# Side-chain changes in a minibinder against a putative lipoprotein from Teredinibacter turnerae

The site on this putative *Teredinibacter turnerae* lipoprotein is largely helical, with methionines and phenylalanines lying close to acidic and basic side chains. A binder must therefore cover nonpolar surface without stranding the nearby charges away from water. All structures and binding effects described here were computed, and none was measured.

Target sequence: MHKRTLLVIALVFTVITGCSRHSELHEAMETMGDSFKAMRNETDKAKLQEELAAFKGALDIAIQQKIMPEDQSVFDEGMKKTQEALAQLEAAVASGNDAAIAEALKKVGGFRKEFHEKLGVK

Starting binder sequence: DRERRLIEFVRRLAADPGGPATLRQSGPDRLVLERGSGRRLSFEFSLEELRRAKDRMSPEDRQRLEFYAAMALFMNADDDELYERINRVLEILQ

Folding the sequences together gives this model.
Amino acid sequence: MHKRTLLVIALVFTVITGCSRHSELHEAMETMGDSFKAMRNETDKAKLQEELAAFKGALDIAIQQKIMPEDQSVFDEGMKKTQEALAQLEAAVASGNDAAIAEALKKVGGFRKEFHEKLGVK
Amino acid sequence: DRERRLIEFVRRLAADPGGPATLRQSGPDRLVLERGSGRRLSFEFSLEELRRAKDRMSPEDRQRLEFYAAMALFMNADDDELYERINRVLEILQ
């Protein structure tokens, strides 16, 4: 009896705090944008790795977001493609090859054009 | 009534299965909320119009516009002025 009452109270408290989850998507997208811009202008490999880690952490948060049901499938596809581009960038950064890093950054940046064209044509 | 039309447009975007809408800049304080190429679904608004509209929006309408703006934020990370304007949209919607 008391254990189930505590679970109900915890669930209600979780629902109340769920209102702040709207800002989690905003914060994640802002962090992704800021870290992407920083990576494009960065020549120090250690700082590049820091910004890459920030981008990845924010993307992991973004992937978990529950949005309006009618948009969820399109959102999930966009996040998955961003993950694939990020994996290529991670490999390029690990290689230390400046040309590969620049190319991978262009792919991450160019991804939004492909995303717009694929989703906006219809 | 500009505010009502903005709210109705957000609802129209939600009914269209074409994917996330985006924001572009059409003037110093004016943005266009639109869906994809062809621009068949678009609505131009100012930040001041949005401030007036937000209190009339349902929580659902606010959440939808917040989603569209958040997606547009990353999508436009290479355009500093637009990026900043989209952040202002998100701040208004909090």

The 94-residue starting minibinder laid its third helix along the site, with Phe67, Ala70, Met71, Leu73, Phe74 and Met75 facing the target. The following loop and fourth helix added mostly polar contacts. Each mutant was made from, and compared with, the incumbent, meaning the leading design at that point. All changes refer to the binder.

## 1. T22E/A77G/Q94W

Binder Thr22, in the first strand, grazed target His116. Loop residue Ala77 rested on target Gly33 and Lys37, and the terminal Gln94 brushed target His26. The mutant was a poorer predicted binder and was discarded. Trp94 reached target His22 and Ser23, Glu22 remained marginal, and Gly77 only skimmed target Lys37 and Arg112. Losing the alanine methyl may have outweighed the new terminal contact, but the changes were not separated.

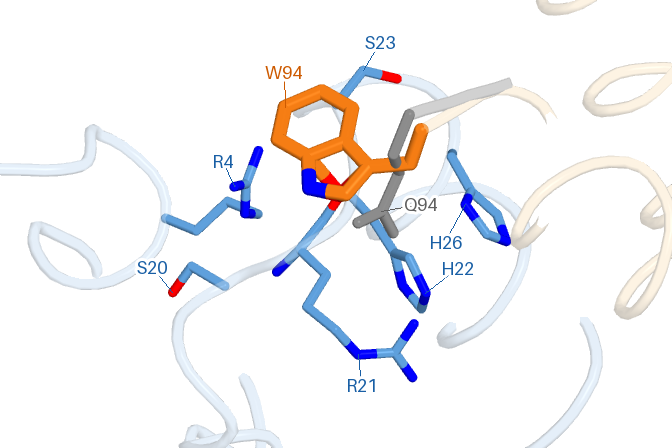
Q94W near target His22, Ser23 and His26, with the old side chain in gray, the new one in orange and target residues in blue. The close-ups each come from a single predicted structure, whose polar contacts are dashed; some don't hold up in repeat predictions, and the text doesn't count them.

## 2. A14G/G36A/F74I

Ala14, in the binder's first helix, and loop residue Gly36 lightly touched target Glu70 and Gly120, respectively. Phe74 lay against target Met32 and Phe55. These changes gave a poorer predicted binder, so the starting design remained the incumbent. Ile74 met target Met29, Met32 and Phe111 but not Phe55, and binder Arg64 lost its packing against target Met68. A shorter, branched side chain plausibly filled this recess less well, although the other changes could have contributed.

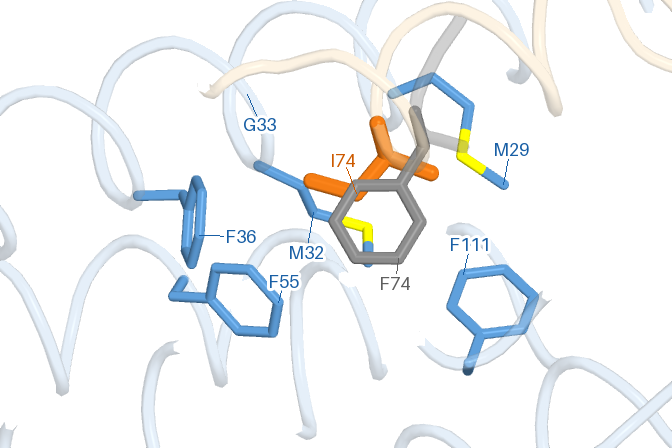
F74I among target Met29, Met32, Phe55 and Phe111.

## 3. F74W

Binder Phe74, the third-helix contact with target Met32 and Phe55, was changed alone to tryptophan. The result was a far better predicted binder and became the incumbent. Trp74 kept both partners and added target Met29, Gly33, Phe36, Val108 and Arg112. A backbone hydrogen bond to target Arg112 now came from Trp74 instead of binder Met75. The larger indole probably filled a nonpolar pocket that the phenyl ring had only partly occupied.

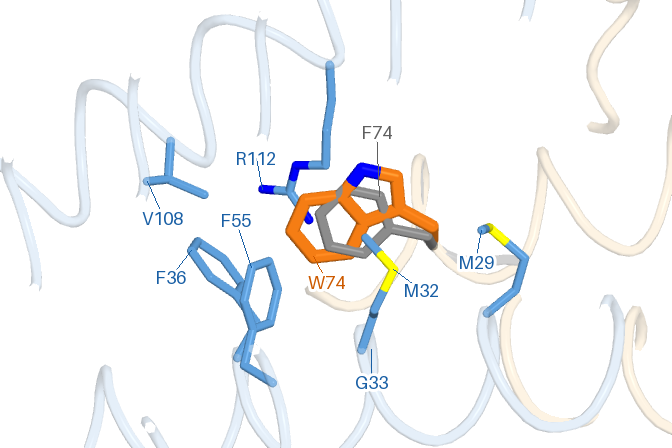
F74W with target Met29, Met32, Gly33, Phe36, Phe55, Val108 and Arg112.

## 4. A14E

Binder Ala14 sat at the edge of the interface, just within reach of target Glu70. Glutamate here produced a far poorer predicted binder and was not kept. Glu14 only grazed target Met68 and Glu70, yet the binder settled differently, and its Arg64 lost both the Glu70 salt bridge and the Met68 contact. Repulsion between neighboring carboxylates is a likely cause.

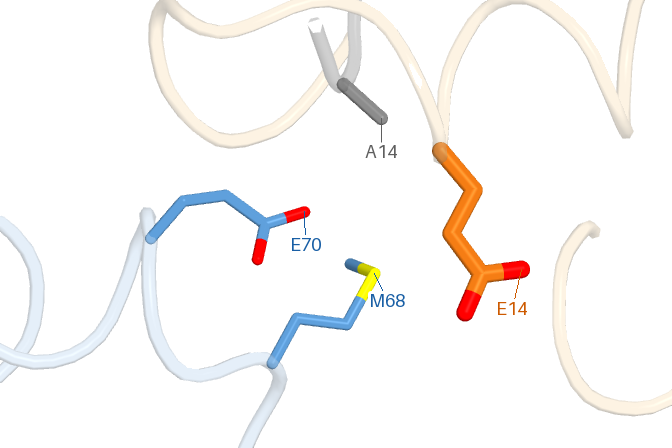
A14E beside target Met68 and Glu70.

## 5. L90Q

Leu90, in the binder's fourth helix, leaned on target His26. The glutamine mutant was a poorer predicted binder, leaving the incumbent unchanged. Gln90 still touched that histidine, but hydrogen bonds from binder Gln94 to target His26 and from Trp74 to target Arg112 disappeared. Leucine may cover the imidazole ring better than an amide, which is more costly to remove from water.

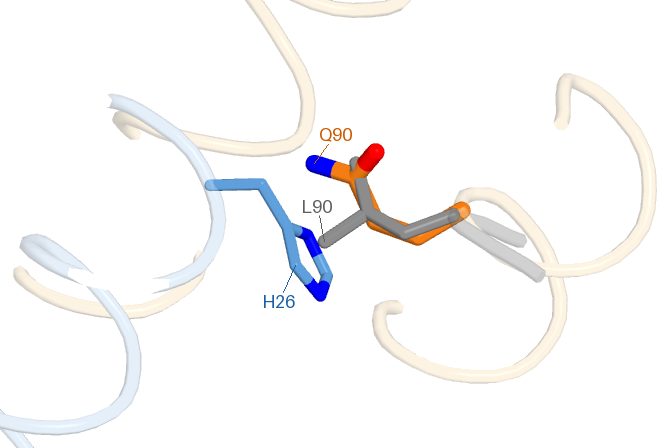
L90Q next to target His26.

## 6. R64K/N87L/L90Q

Binder Arg64, in the third helix, lay against target Met68 and formed a salt bridge with Glu70. In the fourth helix, Asn87 hydrogen-bonded to target His26 while Leu90 rested on it. This combination was a far poorer predicted binder and was dropped. It could not be placed reliably on the target. L90Q alone had done less damage, suggesting an added cost from shortening the basic side chain, removing the asparagine's hydrogen bond, or both.

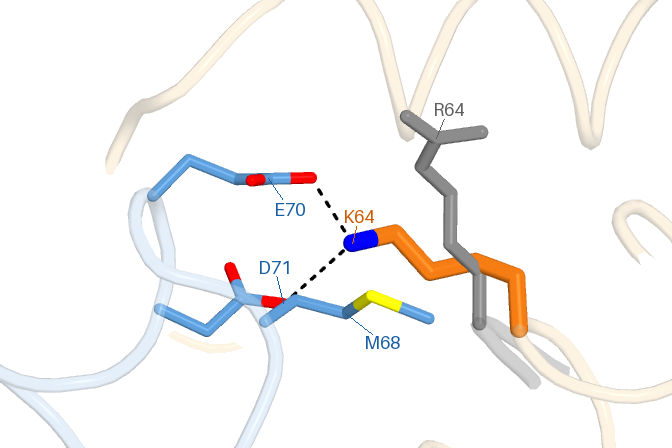
R64K near target Met68, Glu70 and Asp71.

## 7. Y68W/W74M/N87Y

Tyr68, in the binder's third helix, made slight contact with target Asp71, while Trp74 filled the pocket and Asn87 bonded to target His26. Changing them together yielded a far poorer predicted binder, which was set aside. Its position on the target was too uncertain to assign contacts. Methionine lacks the broad, rigid face of an indole, but the added bulk at positions 68 and 87 may also have interfered.

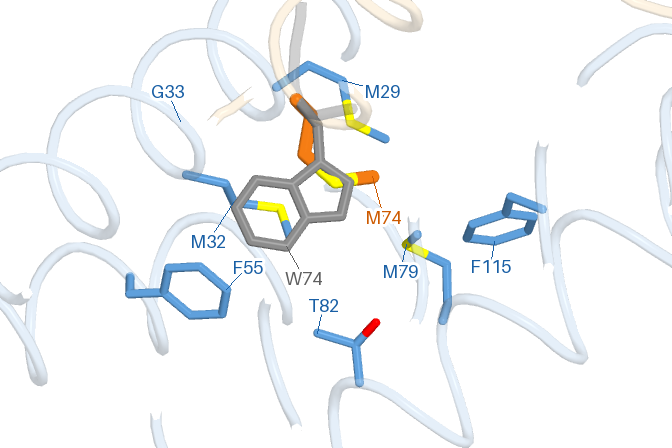
W74M with target Met29, Met32, Gly33, Phe55 and Phe115.

## 8. F67R

Binder Phe67, in the third helix, contacted target Leu25, Ile67, Asp71 and Phe75. With arginine in its place, the mutant was a poorer predicted binder and was not adopted. Arg67 kept target Leu25 and Ile67 but lost Asp71 and Phe75. Binder Arg35 gained a salt bridge to target Asp71, while binder Asp78 lost one to target Arg40. The flexible, charged side chain probably could not replace a ring on this mostly nonpolar patch.

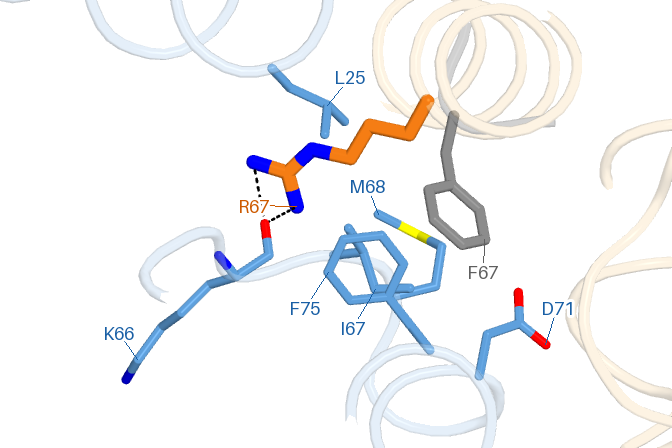
F67R among target Leu25, Ile67, Asp71 and Phe75.

## 9. F67L

The same binder phenylalanine, spanning target Leu25, Ile67, Asp71 and Phe75, was changed to leucine. This too was a poorer predicted binder, and Phe67 stayed. The binder moved on the target, so that Leu67 met target His22 and Met68 instead, and the salt bridge from binder Arg64 to target Glu70 broke. Hydrophobicity alone seemed insufficient, since both replacements lacked an aromatic ring and both lost target Phe75.

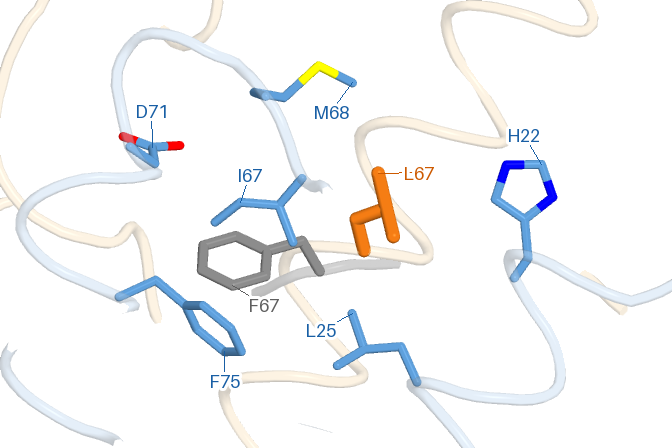
F67L near target His22, Leu25, Ile67, Met68 and Phe75.

## 10. W74Q

Binder Trp74, enclosed by target residues including Met32, Phe36, Phe55 and Val108, was changed to glutamine. A far poorer predicted binder resulted, and the tryptophan was retained. No dependable binding arrangement emerged. Glutamine would leave much of the pocket empty and put an amide among groups with little capacity for hydrogen bonding.

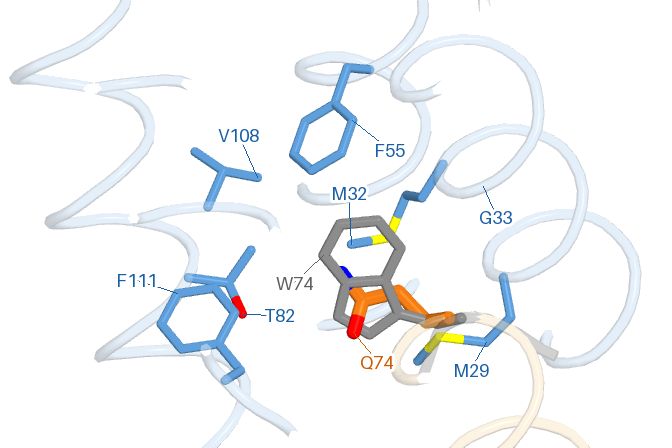
W74Q with target Met29, Met32, Phe55, Val108 and Phe111.

## 11. G18Q/E34N/E66L

Binder loop residue Gly18 shared a main-chain hydrogen bond with target Gly120. Glu34, in the second strand, had no persistent target partner, and Glu66, in the third helix, touched and hydrogen-bonded to target His22. The mutant was a far poorer predicted binder and went no further. Gln18 and Asn34 made no lasting contact, and Leu66 touched target His22 without bonding to it. Either lost hydrogen bond could have mattered, and the loop may have depended on a conformation that glycine adopts easily.

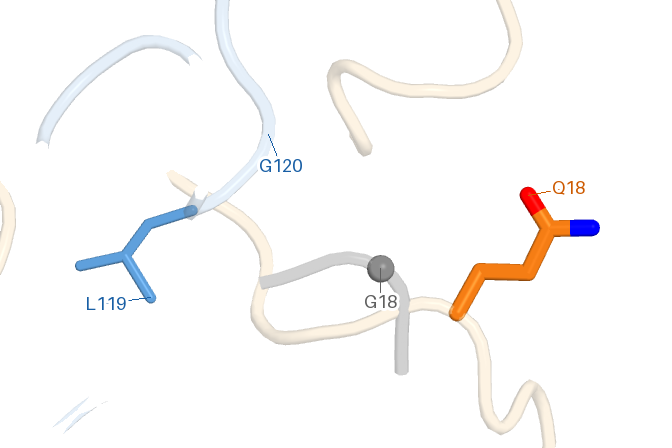
G18Q beside target Leu119 and Gly120.

## 12. G36R

In the incumbent, binder loop residue Gly36 only skirted target His116. Arginine made the design a poorer predicted binder, and the change was rejected. Arg36 did lie against the histidine but formed no salt bridge, and the backbone hydrogen bond from binder Trp74 to target Arg112 was lost. These contacts do not clearly explain the decline.

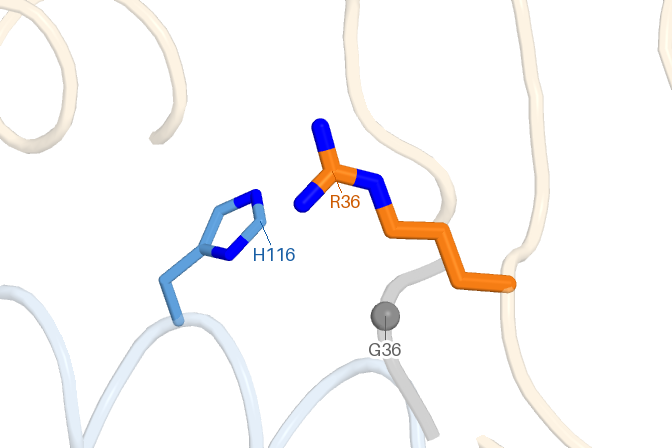
G36R next to target His116.

## 13. D78N

Binder Asp78, in the loop after the third helix, formed salt bridges with target Arg40 and Arg112. Its amide counterpart was a far poorer predicted binder, so the aspartate stayed. Asn78 still touched target Arg112, but both salt bridges vanished, and binder Phe67 lost target Phe75. Because the two side chains are nearly the same size, the negative charge was very likely what mattered.

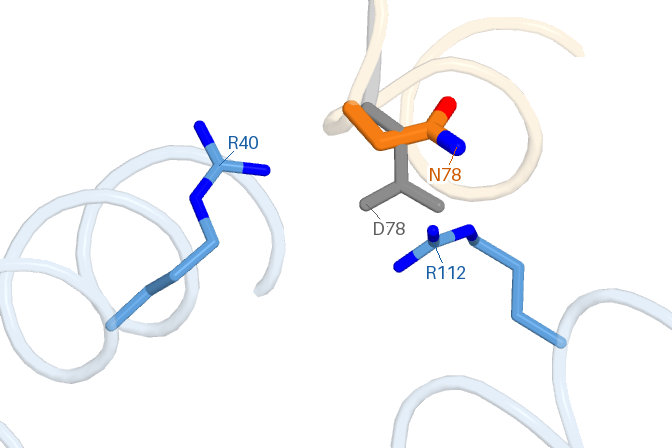
D78N with target Arg40 and Arg112, the old binder overlaid on the new pose.

## 14. G19P/G36P/Y83K

Binder loop residues Gly19 and Gly36 had glancing contacts with target Gly120 and His116, respectively. Tyr83, in the fourth helix, covered target Gly33 and Asp34 and hydrogen-bonded to Asp34 and the Glu30 backbone. Together the changes gave a far better predicted binder, which took over as the incumbent.

Pro19 nestled against target His116, Glu117 and Val121, Lys83 formed a salt bridge with target Asp34, and Pro36 remained peripheral. Binder Ser37 gained a hydrogen bond to the target Glu117 backbone, and binder Ala14 drew against target Glu70. The Trp74 backbone hydrogen bond was lost, so it was apparently dispensable. Stiffer loops, new packing and the ion pair may all have helped, but none was tested alone.

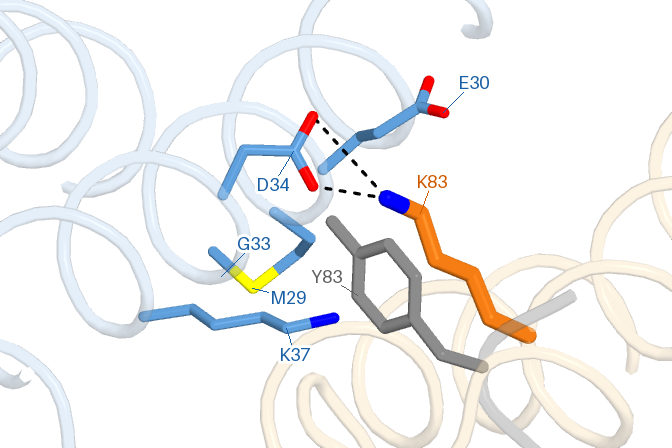
Y83K near target Glu30, Gly33, Asp34 and Lys37.

## 15. W74D

Binder Trp74, still seated among target Met29, Met32, Phe36 and Phe55, was changed to aspartate. The mutant proved a far poorer predicted binder and was abandoned. No credible placement was found for it. Burying a small carboxylate in this nonpolar pocket would be costly, even with target Arg112 nearby.

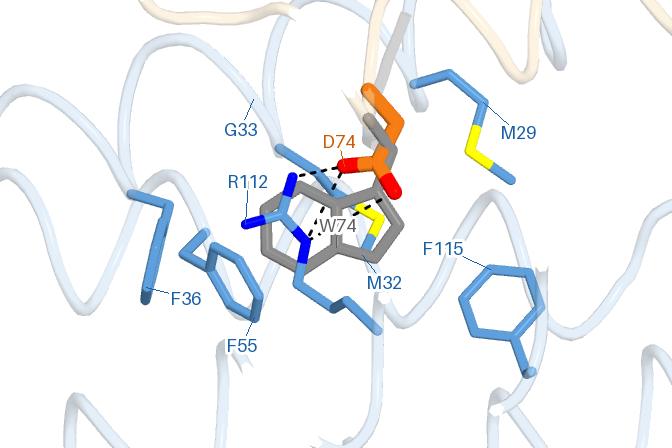
W74D with target Met29, Met32, Phe36, Phe55 and Arg112.

## 16. R64Y

Binder Arg64 combined packing against target Met68 with a salt bridge to Glu70. Tyrosine gave a poorer predicted binder, and the incumbent stood. Tyr64 touched both residues and hydrogen-bonded to Glu70, but binder Ala14 lost that glutamate, and binder Pro20 and Thr22 lost interactions with target His116. A neutral hydroxyl probably replaced the ion pair only in part.

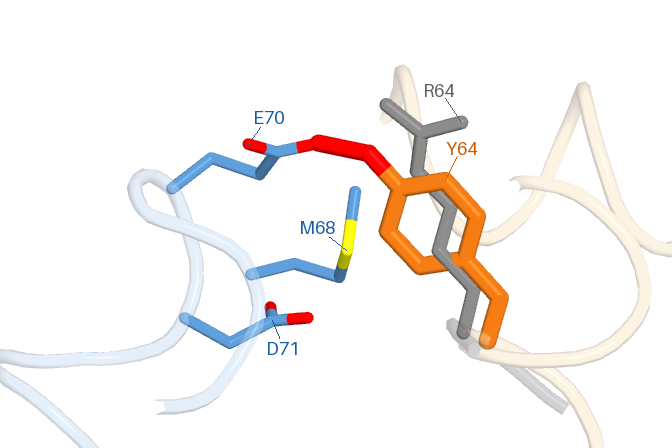
R64Y beside target Met68, Glu70 and Asp71.

## 17. L73N

Binder Leu73, next to the tryptophan in the third helix, lay against target Glu30. With asparagine the design was a far poorer predicted binder, and leucine was kept. Asn73 left the glutamate and only brushed target His26, while binder Ala14, Ser37 and Met75 lost packing with target Glu70, Glu117 and Lys113, respectively. Asparagine's polarity and weak helix propensity may have unsettled the main binding helix.

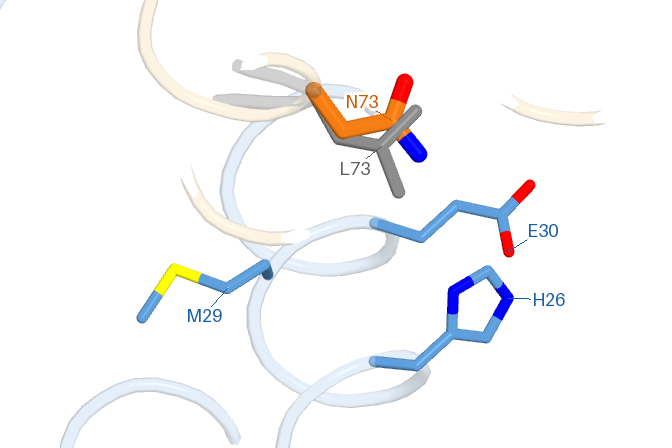
L73N near target His26, Met29 and Glu30.

## The final design and what the target favors

The best design overall was mutant 14, carrying G19P/G36P/F74W/Y83K. It was a far better predicted binder than the starting design, and its interface was modelled with confidence.

Final binder sequence: DRERRLIEFVRRLAADPGPPATLRQSGPDRLVLERPSGRRLSFEFSLEELRRAKDRMSPEDRQRLEFYAAMALWMNADDDELKERINRVLEILQ

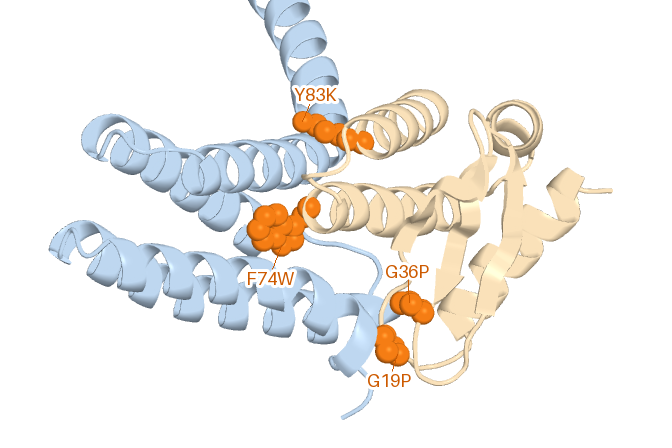
The final complex, with the target in pale blue, the binder in pale orange and side chains that differ from the start as orange spheres.

The predictions favored a nonpolar helical face anchored by a large aromatic residue at binder position 74, where tryptophan filled the pocket lined by target Met29, Met32, Phe36, Phe55 and Val108. They also favored phenylalanine at binder position 67, against target Ile67 and Phe75, and leucines at 73 and 90, against target Glu30 and His26.

Around this core, complementary charges were preferred: an acid at binder position 78 for target Arg40 and Arg112, and arginine at 64 for target Glu70. Binder Pro19, Pro36 and Lys83, the last paired with target Asp34, were supported only as a group.

The predictions argued against small or polar side chains at binder position 74, loss of the ring at 67, amides at 73, 78 or 90, arginine at 36, and an acid at 14, beside target Glu70.